Nanobody Substitutions Against an Ester Cyclase

The target is an ester cyclase from Tabrizicola sp. TH137, and the binder is a nanobody.

Target sequence: MRIFYETFNQNDPNLLDQIIAEDWVHIPAGQGEEPGREGFKKMIPGFAATFADGNLVIEDIVQEGNKVAVRSTYTAKQIGPFAGFPAKGREFTIMTIDIHEFNEEGMVQTTWHLEDWLGGLFQMGAFEQ

Starting binder sequence, the first baseline: QVQLVESGGGLVQAGGTLKLSCAASGSISSLNTMAWYRQAPGKQRELVASINIEDIIIYADSVKGRFTISKDNAENTLYLRMNSLKPEDTAVYYCKAGLVISSKLYGYWGQGTQVTVSS

Folding the sequences together gives this model.
Amino acid sequence: MRIFYETFNQNDPNLLDQIIAEDWVHIPAGQGEEPGREGFKKMIPGFAATFADGNLVIEDIVQEGNKVAVRSTYTAKQIGPFAGFPAKGREFTIMTIDIHEFNEEGMVQTTWHLEDWLGGLFQMGAFEQ
Amino acid sequence: QVQLVESGGGLVQAGGTLKLSCAASGSISSLNTMAWYRQAPGKQRELVASINIEDIIIYADSVKGRFTISKDNAENTLYLRMNSLKPEDTAVYYCKAGLVISSKLYGYWGQGTQVTVSS
């Protein structure tokens, strides 16, 4: 699973070709995300333009059968608009959780994911007057 | 171009042990997922075990705890150690590899090796 998270840390969408299936399903899909691996790869440059100095660190990995749950910590600085809120240049740290389901080819076929973006938005100052 | 060669099959008594090998050769940039499949007479081919580029291992329920998959990246070789063999394990065992060549992932199959477990 390290390759999936290095994609974000290195801002290298092509790393996903090694670990996720072409018809991979992202649940939920991001706003404006096109389906499949190639659709997700298109989102990565926008993510890098929004968040500087992003560092995604794996904290815990749990495997059962063909499913792998990963708990991670994401730290970054908001430098672009996010969720309708302007950047105030603040650092934030949030927890993320992903559940990856592998197919018989050892590629991730489905990922369910959740990020503490509400906590992140508070840290970014989104709700301050 | 890319060839997978299985070896190590044979006849063994129930309760016995065998070790299968699958060597990859040809024009390969790197290995991705490697797997063992098996097909008994009159049955569909089924996954036995797989190991991916990140060493995530998946076993079929029927072999879990008895079989061990491993790989040697330096030799481009996949192994399957089969312990506590049962007559139900009798099948042709196939190696499958996902190989990265020129940034594309390709799937290749070996010719198979017969495993026969006598009661």
């Amino acid at each position: 699973m390290r390759i999936f998270y290095e994609t974000f840390n290195q801002n290298d969408p092509n790393l996903l070709d090694q670990i996720i299936a072409e018809d991979w399903v992202h649940i939920p899909a991001g706003q404006g995300e096109e389906p499949g691996r190639e659709g997700f790869k298109k989102m990565i440059p926008g993510f890098a333009a929004t968040f500087a100095d992003g560092n995604l660190v794996i904290e815990d990995i749990v495997q059962e059968g063909n499913k792998v749950a990963v708990r991670s910590t994401y730290t970054a600085k908001q430098i672009g608009p996010f969720a309708g809120f302007p950047a105030k240049g603040r650092e934030f740290t949030i927890m993320t959780i992903d559940i990856h389901e592998f197919n018989e080819e050892g590629m991730v076929q489905t990922t369910w994911h959740l990020e503490d973006w509400l906590g992140g938005l508070f840290q970014m100052g989104a709700f301050e007057q | 171009q890319v060839q997978l060669v299985e070896s190590g099959g044979g006849l063994v008594q129930a309760g016995g042990t065998l070790k299968l090998s699958c060597a990859a050769s040809g024009s390969i940039s790197s290995l991705n997922t490697m797997a063992w499949y098996r097909q008994a007479p009159g049955k569909q081919r089924e996954l036995v075990a797989s190991i991916n580029i990140e060493d995530i291992i998946i076993y079929a329920d029927s072999v879990k705890g008895r079989f061990t998959i491993s790989k040697d990246n330096a030799e481009n070789t996949l192994y399957l150690r089969m312990n506590s063999l049962k007559p139900e394990d009798t099948a042709v065992y196939y190696c499958k590899a996902g190989l990265v060549i020129s940034s594309k992932l390709y799937g290749y199959w070996g010719q198979g090796t017969q495993v026969t477990v006598s009661s």

Every structure and every verdict on binding below was computed from a modelled interface; none was measured.

1. I'd call Thr33 to Arg, Ser50 to Pro and Glu54 to Gln, taken together, a clear loser for binding the target, by a large predicted margin. In the baseline, Thr33 in CDR1 hydrogen-bonded to the backbone of the target's Glu105 and packed on Glu105 and Gly106. Glu54 in CDR2 hydrogen-bonded to the backbone of the target's Met1, Arg2 and Ile3, while Ser50, also in CDR2, only grazed Glu104. The model could not place the variant with confidence, so its new contacts are unknown. One likely factor is that Arg is far bulkier than Thr at a closely packed spot. The baseline was kept.

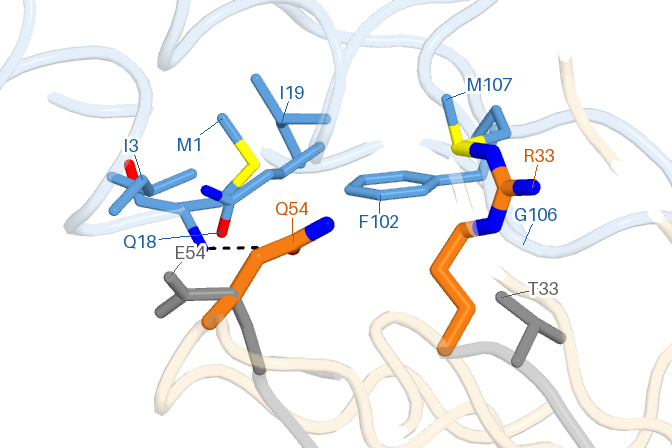
Thr33 to Arg and Glu54 to Gln, with old side chains in gray, new ones in orange and target residues, including Met1, Ile3 and Gly106, in blue. These views use one predicted model apiece and draw its polar contacts as dashes; the discussion ignores those that don't recur across predictions.

2. Variant Thr33 to Val, Met34 to Val and Glu54 to Asp on the binder; predicted affinity strongly decreased relative to the baseline. Met34, in CDR1, had no steady contact with the target, so the contacts at stake were those of Thr33 and Glu54. Val has no polar group in its side chain, so it could not have kept Thr33's hydrogen bond to Glu105, which probably hurt. Asp kept Glu's negative charge on a shorter side chain. No reliable pose emerged, and the baseline did not change.

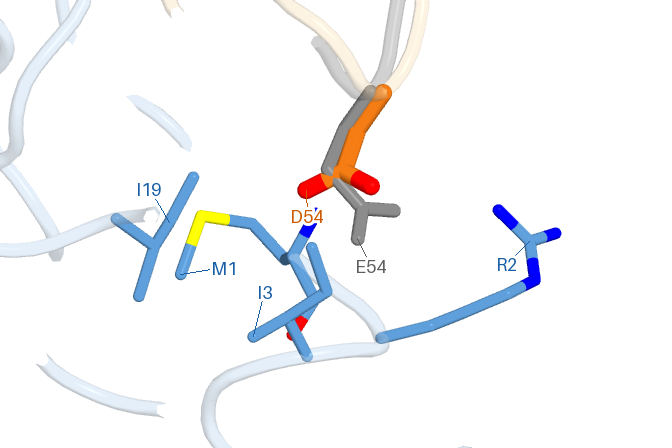
Glu54 to Asp, laid onto the earlier design's pose, near the target's Met1, Arg2, Ile3 and Ile19.

3. Relative to the baseline, Ser50 to His, Asn52 to Tyr and Ile53 to Tyr seemed to disfavor complex formation with the target, with a large predicted loss. All three positions lie in CDR2. Asn52 had hydrogen-bonded to the backbone of the target's Gly106 and packed against it; Ser50 and Ile53 made only marginal contacts, the latter with Ile3, Gln18 and Ile19. The likeliest problem was size, since two large aromatic rings and an imidazole replaced smaller side chains. The model gave no trustworthy placement, and the baseline stood.

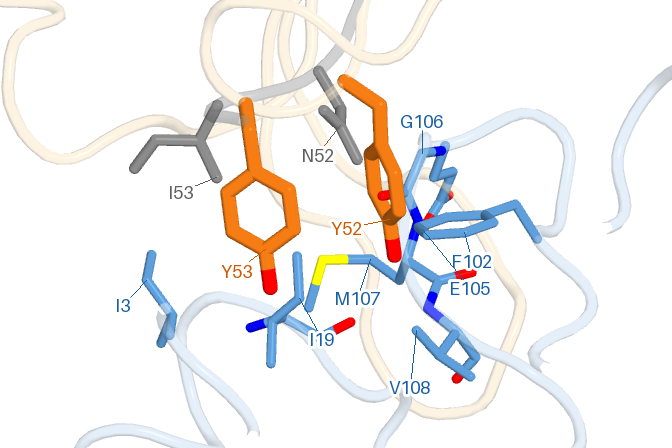
Asn52 to Tyr and Ile53 to Tyr, laid onto the earlier design's pose, near the target's Ile3, Ile19, Phe102 and Gly106.

4. I'd call Asn32 to Asp, Glu54 to Asp and Leu105 to Glu together a loser for binding the target, again with a large predicted drop. Asn32 in CDR1 had hydrogen-bonded to the backbone of the target's Gln18, Glu54 had held the target's first three residues, and Leu105 in CDR3 had packed on Met107. Exchanging a greasy Leu for a charged Glu beside nonpolar Met107 probably cost favorable packing. The variant's own contacts could not be read with confidence, and the baseline was retained.

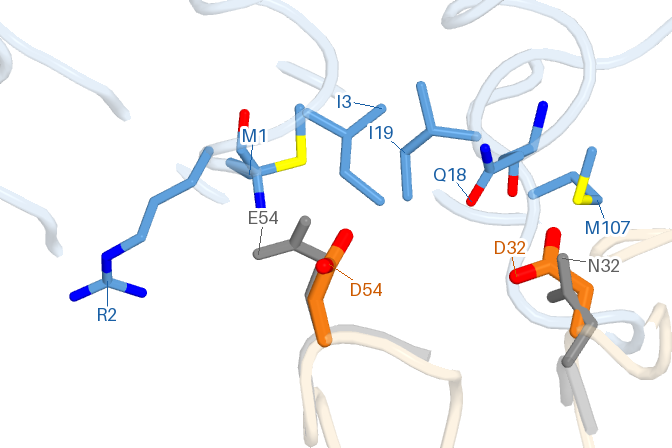
Asn32 to Asp and Glu54 to Asp, laid onto the earlier design's pose, near the target's Met1, Arg2, Ile3 and Gln18.

5. Variant Asn32 to Asp, Ser50 to Arg and Ile56 to Val on the binder; predicted affinity decreased greatly relative to the baseline. Asn32 had its hydrogen bond to the backbone of Gln18, Ser50 sat at the edge of contact with Glu104, and Ile56 in CDR2 packed on the target's Val68 and Phe102. Val is only slightly smaller than Ile, and Arg's positive charge might even have suited Glu104, so the old contacts do not explain so large a drop. The pose was uncertain. The baseline remained in place.

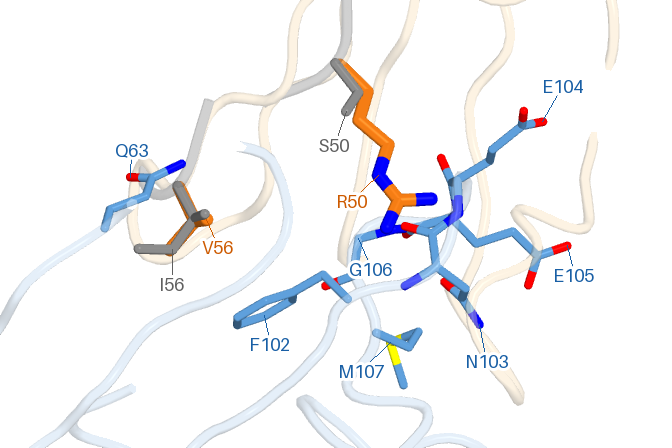
Ser50 to Arg and Ile56 to Val, laid onto the earlier design's pose, near the target's Gln63, Phe102, Glu104 and Glu105.

6. Relative to the baseline, Thr33 to Val and Glu54 to Asp seemed to disfavor complex formation with the target, and the predicted loss was large. This was the pair from trial 2 without the change at Met34. Thr33's hydrogen bond to the backbone of Glu105 was again beyond the reach of Val's nonpolar side chain, a plausible part of the cost. With no dependable pose, the share due to Asp54 stayed unknown. The baseline went forward unaltered.

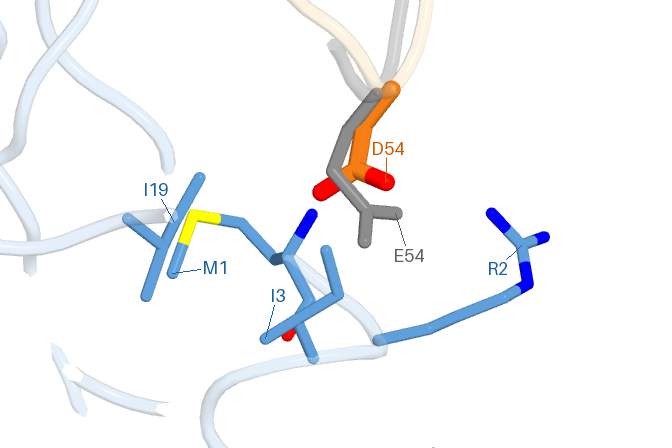
Glu54 to Asp as modelled in trial 6, laid onto the earlier design's pose, with the target's Met1, Arg2, Ile3 and Ile19.

7. I'd call Met34 to Val with Glu54 to Asp a loser for binding the target, with a predicted decline that was plain but smaller than those before it. Thr33 was left intact here. Met34 had no steady target contact to lose, whereas Glu54 had its hydrogen bonds to the backbone of Met1, Arg2 and Ile3. Asp could in principle make similar bonds, and the uncertain pose does not show why the variant fell short. The baseline was not replaced.

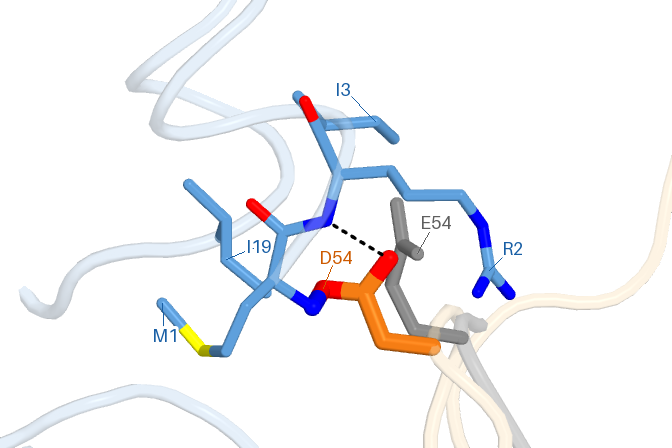
Glu54 to Asp as modelled in trial 7, beside the target's Met1, Arg2, Ile3 and Ile19.

8. Variant Ile53 to Ala, Ile56 to Gly and Lys96 to Gln on the binder; predicted affinity much decreased relative to the baseline. Ile56 had packed on Val68 and Phe102, and Lys96 in CDR3 had formed a salt bridge with the target's Glu105; Ile53 had made only slight contact. Gly has no side chain to fill a nonpolar patch, and Gln has no charge to pair with Glu105, so both losses may have contributed. The variant could not be confidently posed, and the baseline held.

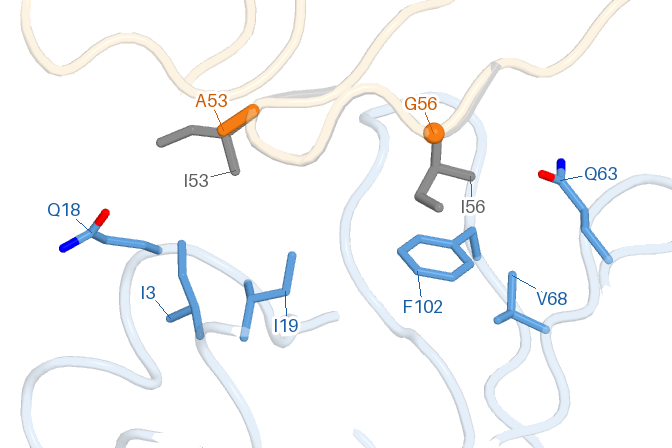
Ile53 to Ala and Ile56 to Gly, laid onto the earlier design's pose, near the target's Ile3, Gln18, Val68 and Phe102.

9. Relative to the baseline, Thr33 to Ala, Ile58 to Leu and Lys96 to Asn seemed to disfavor complex formation with the target, by a wide predicted margin. Thr33 and Lys96 had both engaged the target's Glu105, one through its backbone and the other through its charge, while Ile58 in CDR2 packed on Asn66. Ala cannot hydrogen-bond through its side chain and Asn is uncharged, so the hold on Glu105 was probably weakened. The model offered no firm pose. The baseline was unchanged.

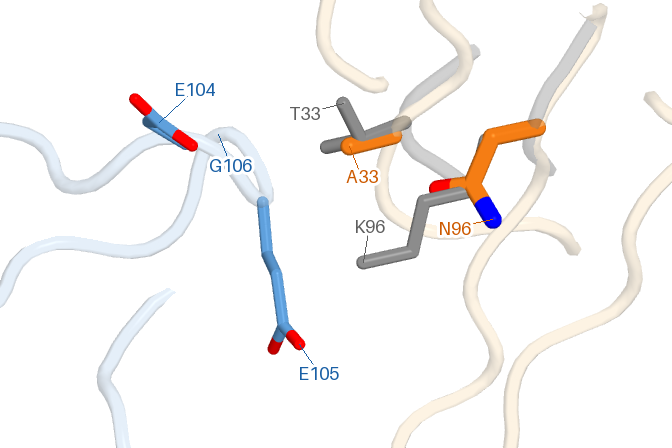
Thr33 to Ala and Lys96 to Asn, laid onto the earlier design's pose, around the target's Glu104, Glu105 and Gly106.

10. I'd call Asn52 to Asp plus Glu54 to Arg a loser for binding the target, with a large predicted penalty. Asn52 had bonded to the backbone of Gly106, and Glu54 to that of Met1, Arg2 and Ile3. Arg54 would have brought a positive charge close to the target's own Arg2, and repulsion there is a reasonable suspect, though Asp52 changed at the same time. New contacts could not be assigned, and the baseline carried on.

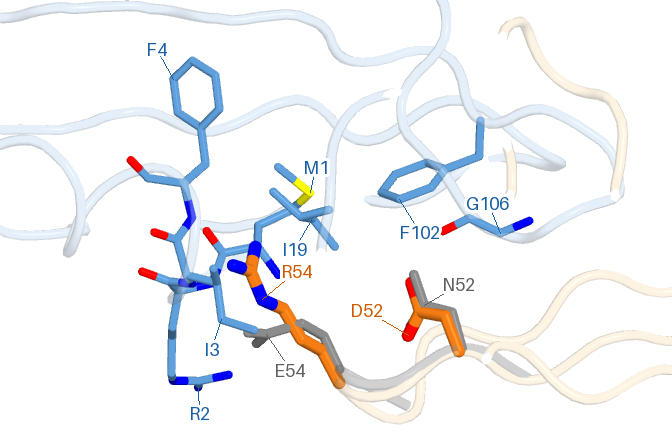
Asn52 to Asp and Glu54 to Arg, laid onto the earlier design's pose, near the target's Met1, Arg2, Ile3 and Gly106.

11. Variant Thr33 to Glu, Ile58 to Val and Leu105 to Tyr on the binder; predicted affinity decreased markedly relative to the baseline. Thr33 had contacted Glu105 and Gly106, Ile58 had packed on Asn66, and Leu105 on Met107. A negative Glu33 would have faced the target's acidic Glu104 and Glu105, so like charges may have clashed. The other two changes cannot be cleared, since the pose was unreliable. The baseline stayed put.

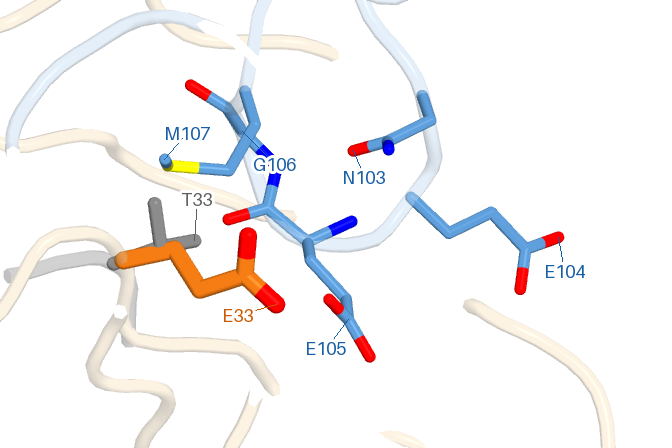
Thr33 to Glu, laid onto the earlier design's pose, near the target's Glu104, Glu105, Gly106 and Met107.

12. Relative to the baseline, Asn32 to Tyr, Ile58 to Gln and Lys96 to Asn seemed to disfavor complex formation with the target, with another large predicted loss. The old side chains had supplied a hydrogen bond to the backbone of Gln18, packing on Asn66 and a salt bridge with Glu105, respectively. Losing Lys96's positive charge opposite Glu105 is one probable cost, but no substitution was tested alone. The new arrangement was not confidently modelled, and the baseline was kept.

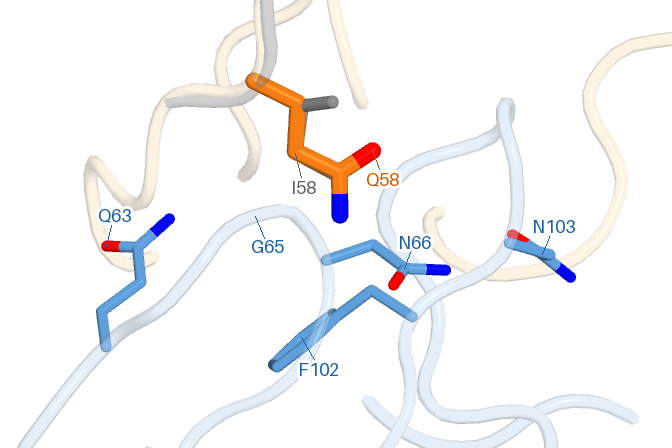
Ile58 to Gln, laid onto the earlier design's pose, near the target's Gln63, Gly65, Asn66 and Phe102.

13. I'd call Thr33 to Gln, Leu99 to Gln and Ser102 to Gly together a winner for binding the target, with a large predicted gain. Gln33 kept the hydrogen bond to the backbone of Glu105, added one to the backbone of Glu104, and still packed on Glu105 and Gly106. In CDR3, Gln99 had no steady target contact, as with Leu before it, and Gly102 only skimmed the target's Asp17. Gln's longer, polar but uncharged side chain probably suited this acidic stretch, though the three changes were not separated. This variant became the new baseline.

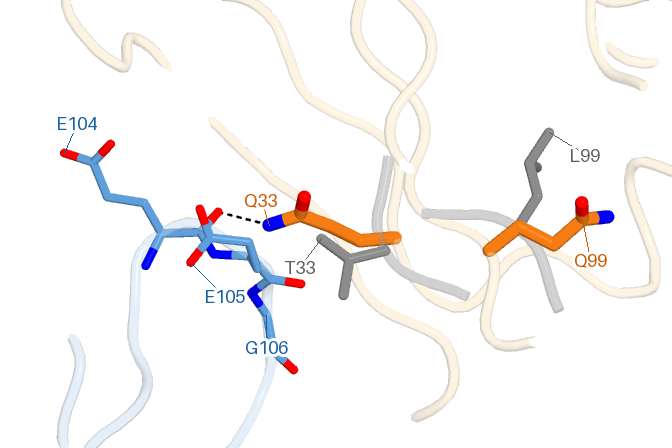
Thr33 to Gln and Leu99 to Gln, with the target's Glu104, Glu105 and Gly106.

14. Variant Ile57 to Phe and Gly102 to Arg on the binder; predicted affinity roughly matched to the baseline. Residue 57, in CDR2, hydrogen-bonded to the target's Gln63 through its own backbone, and it did so with either side chain. That probably explains why the larger aromatic ring mattered little. Arg102 lost Gly102's faint contact with Asp17 and gained no steady one. With no clear advantage, the pair was not carried forward.

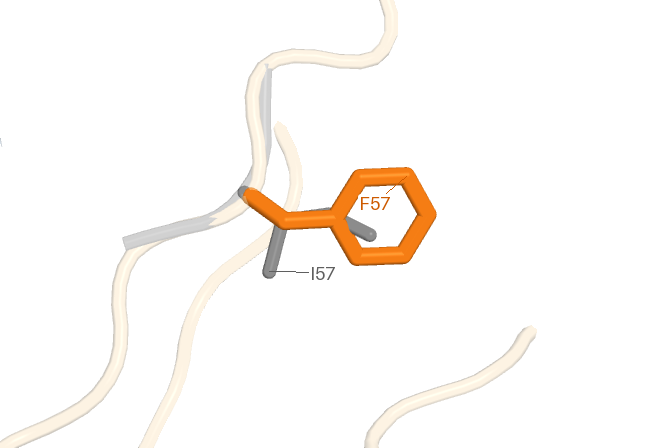
Ile57 to Phe; no target residue lies close enough to be drawn.

15. Relative to the baseline, Met34 to Val and Glu54 to Asp seemed to favor complex formation with the target, a plain predicted improvement. Residue 34 touched nothing steadily before or after. Asp54 kept the hydrogen bonds to the backbone of Met1, Arg2 and Ile3 and the packing on Met1 and Ile3, and it gained a salt bridge with Arg2, the likeliest source of the benefit. The same pair had lost in trial 7, before positions 33, 99 and 102 changed; the contacts do not show why the background mattered. This variant replaced the baseline.

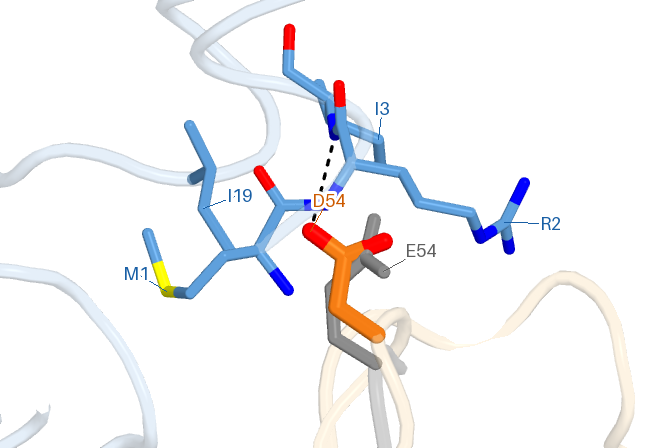
Glu54 to Asp as modelled in trial 15, with the target's Met1, Arg2, Ile3 and Ile19.

The best design overall was the one from trial 15, predicted to bind far better than the start. It carried Gln33, Val34, Asp54, Gln99 and Gly102.

Final binder sequence: QVQLVESGGGLVQAGGTLKLSCAASGSISSLNQVAWYRQAPGKQRELVASINIDDIIIYADSVKGRFTISKDNAENTLYLRMNSLKPEDTAVYYCKAGQVIGSKLYGYWGQGTQVTVSS

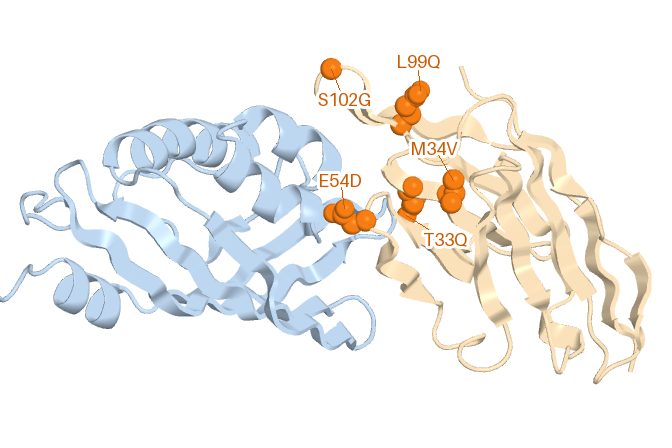
The whole final complex, with the target in pale blue, the binder in pale orange and the side chains that differ from the start as orange spheres.

What this target wants from a binder, as far as the predictions go, is a polar grip at both ends of CDR2's nonpolar patch. At position 33, they favor a neutral, polar side chain that reaches the backbone of the target's Glu104 and Glu105. Gln did best, while Arg, Glu, Val and Ala all appeared in losing sets. At position 54, they favor an acid for the target's first three residues. Asp paid off only in the later background, and Gln and Arg appeared only in losing sets.

Asn is the safer choice at 32 and 52, where it bonds to the backbone of Gln18 and Gly106. Ile is favored at 56 and 58, against a surface that includes Val68, Phe102 and Asn66, and Leu at 105. Position 57 tolerated Phe, since its contact runs through the backbone. Lys96 is worth keeping with less certainty: neutral replacements appeared only in losing sets, yet its salt bridge is absent from the final predicted interface.

The predictions advise against extra negative charge facing Glu104 and Glu105, positive charge beside Arg2, and bulky rings at 52 and 53. Most of these changes were tested in groups, so each remains a cautious lead rather than a rule.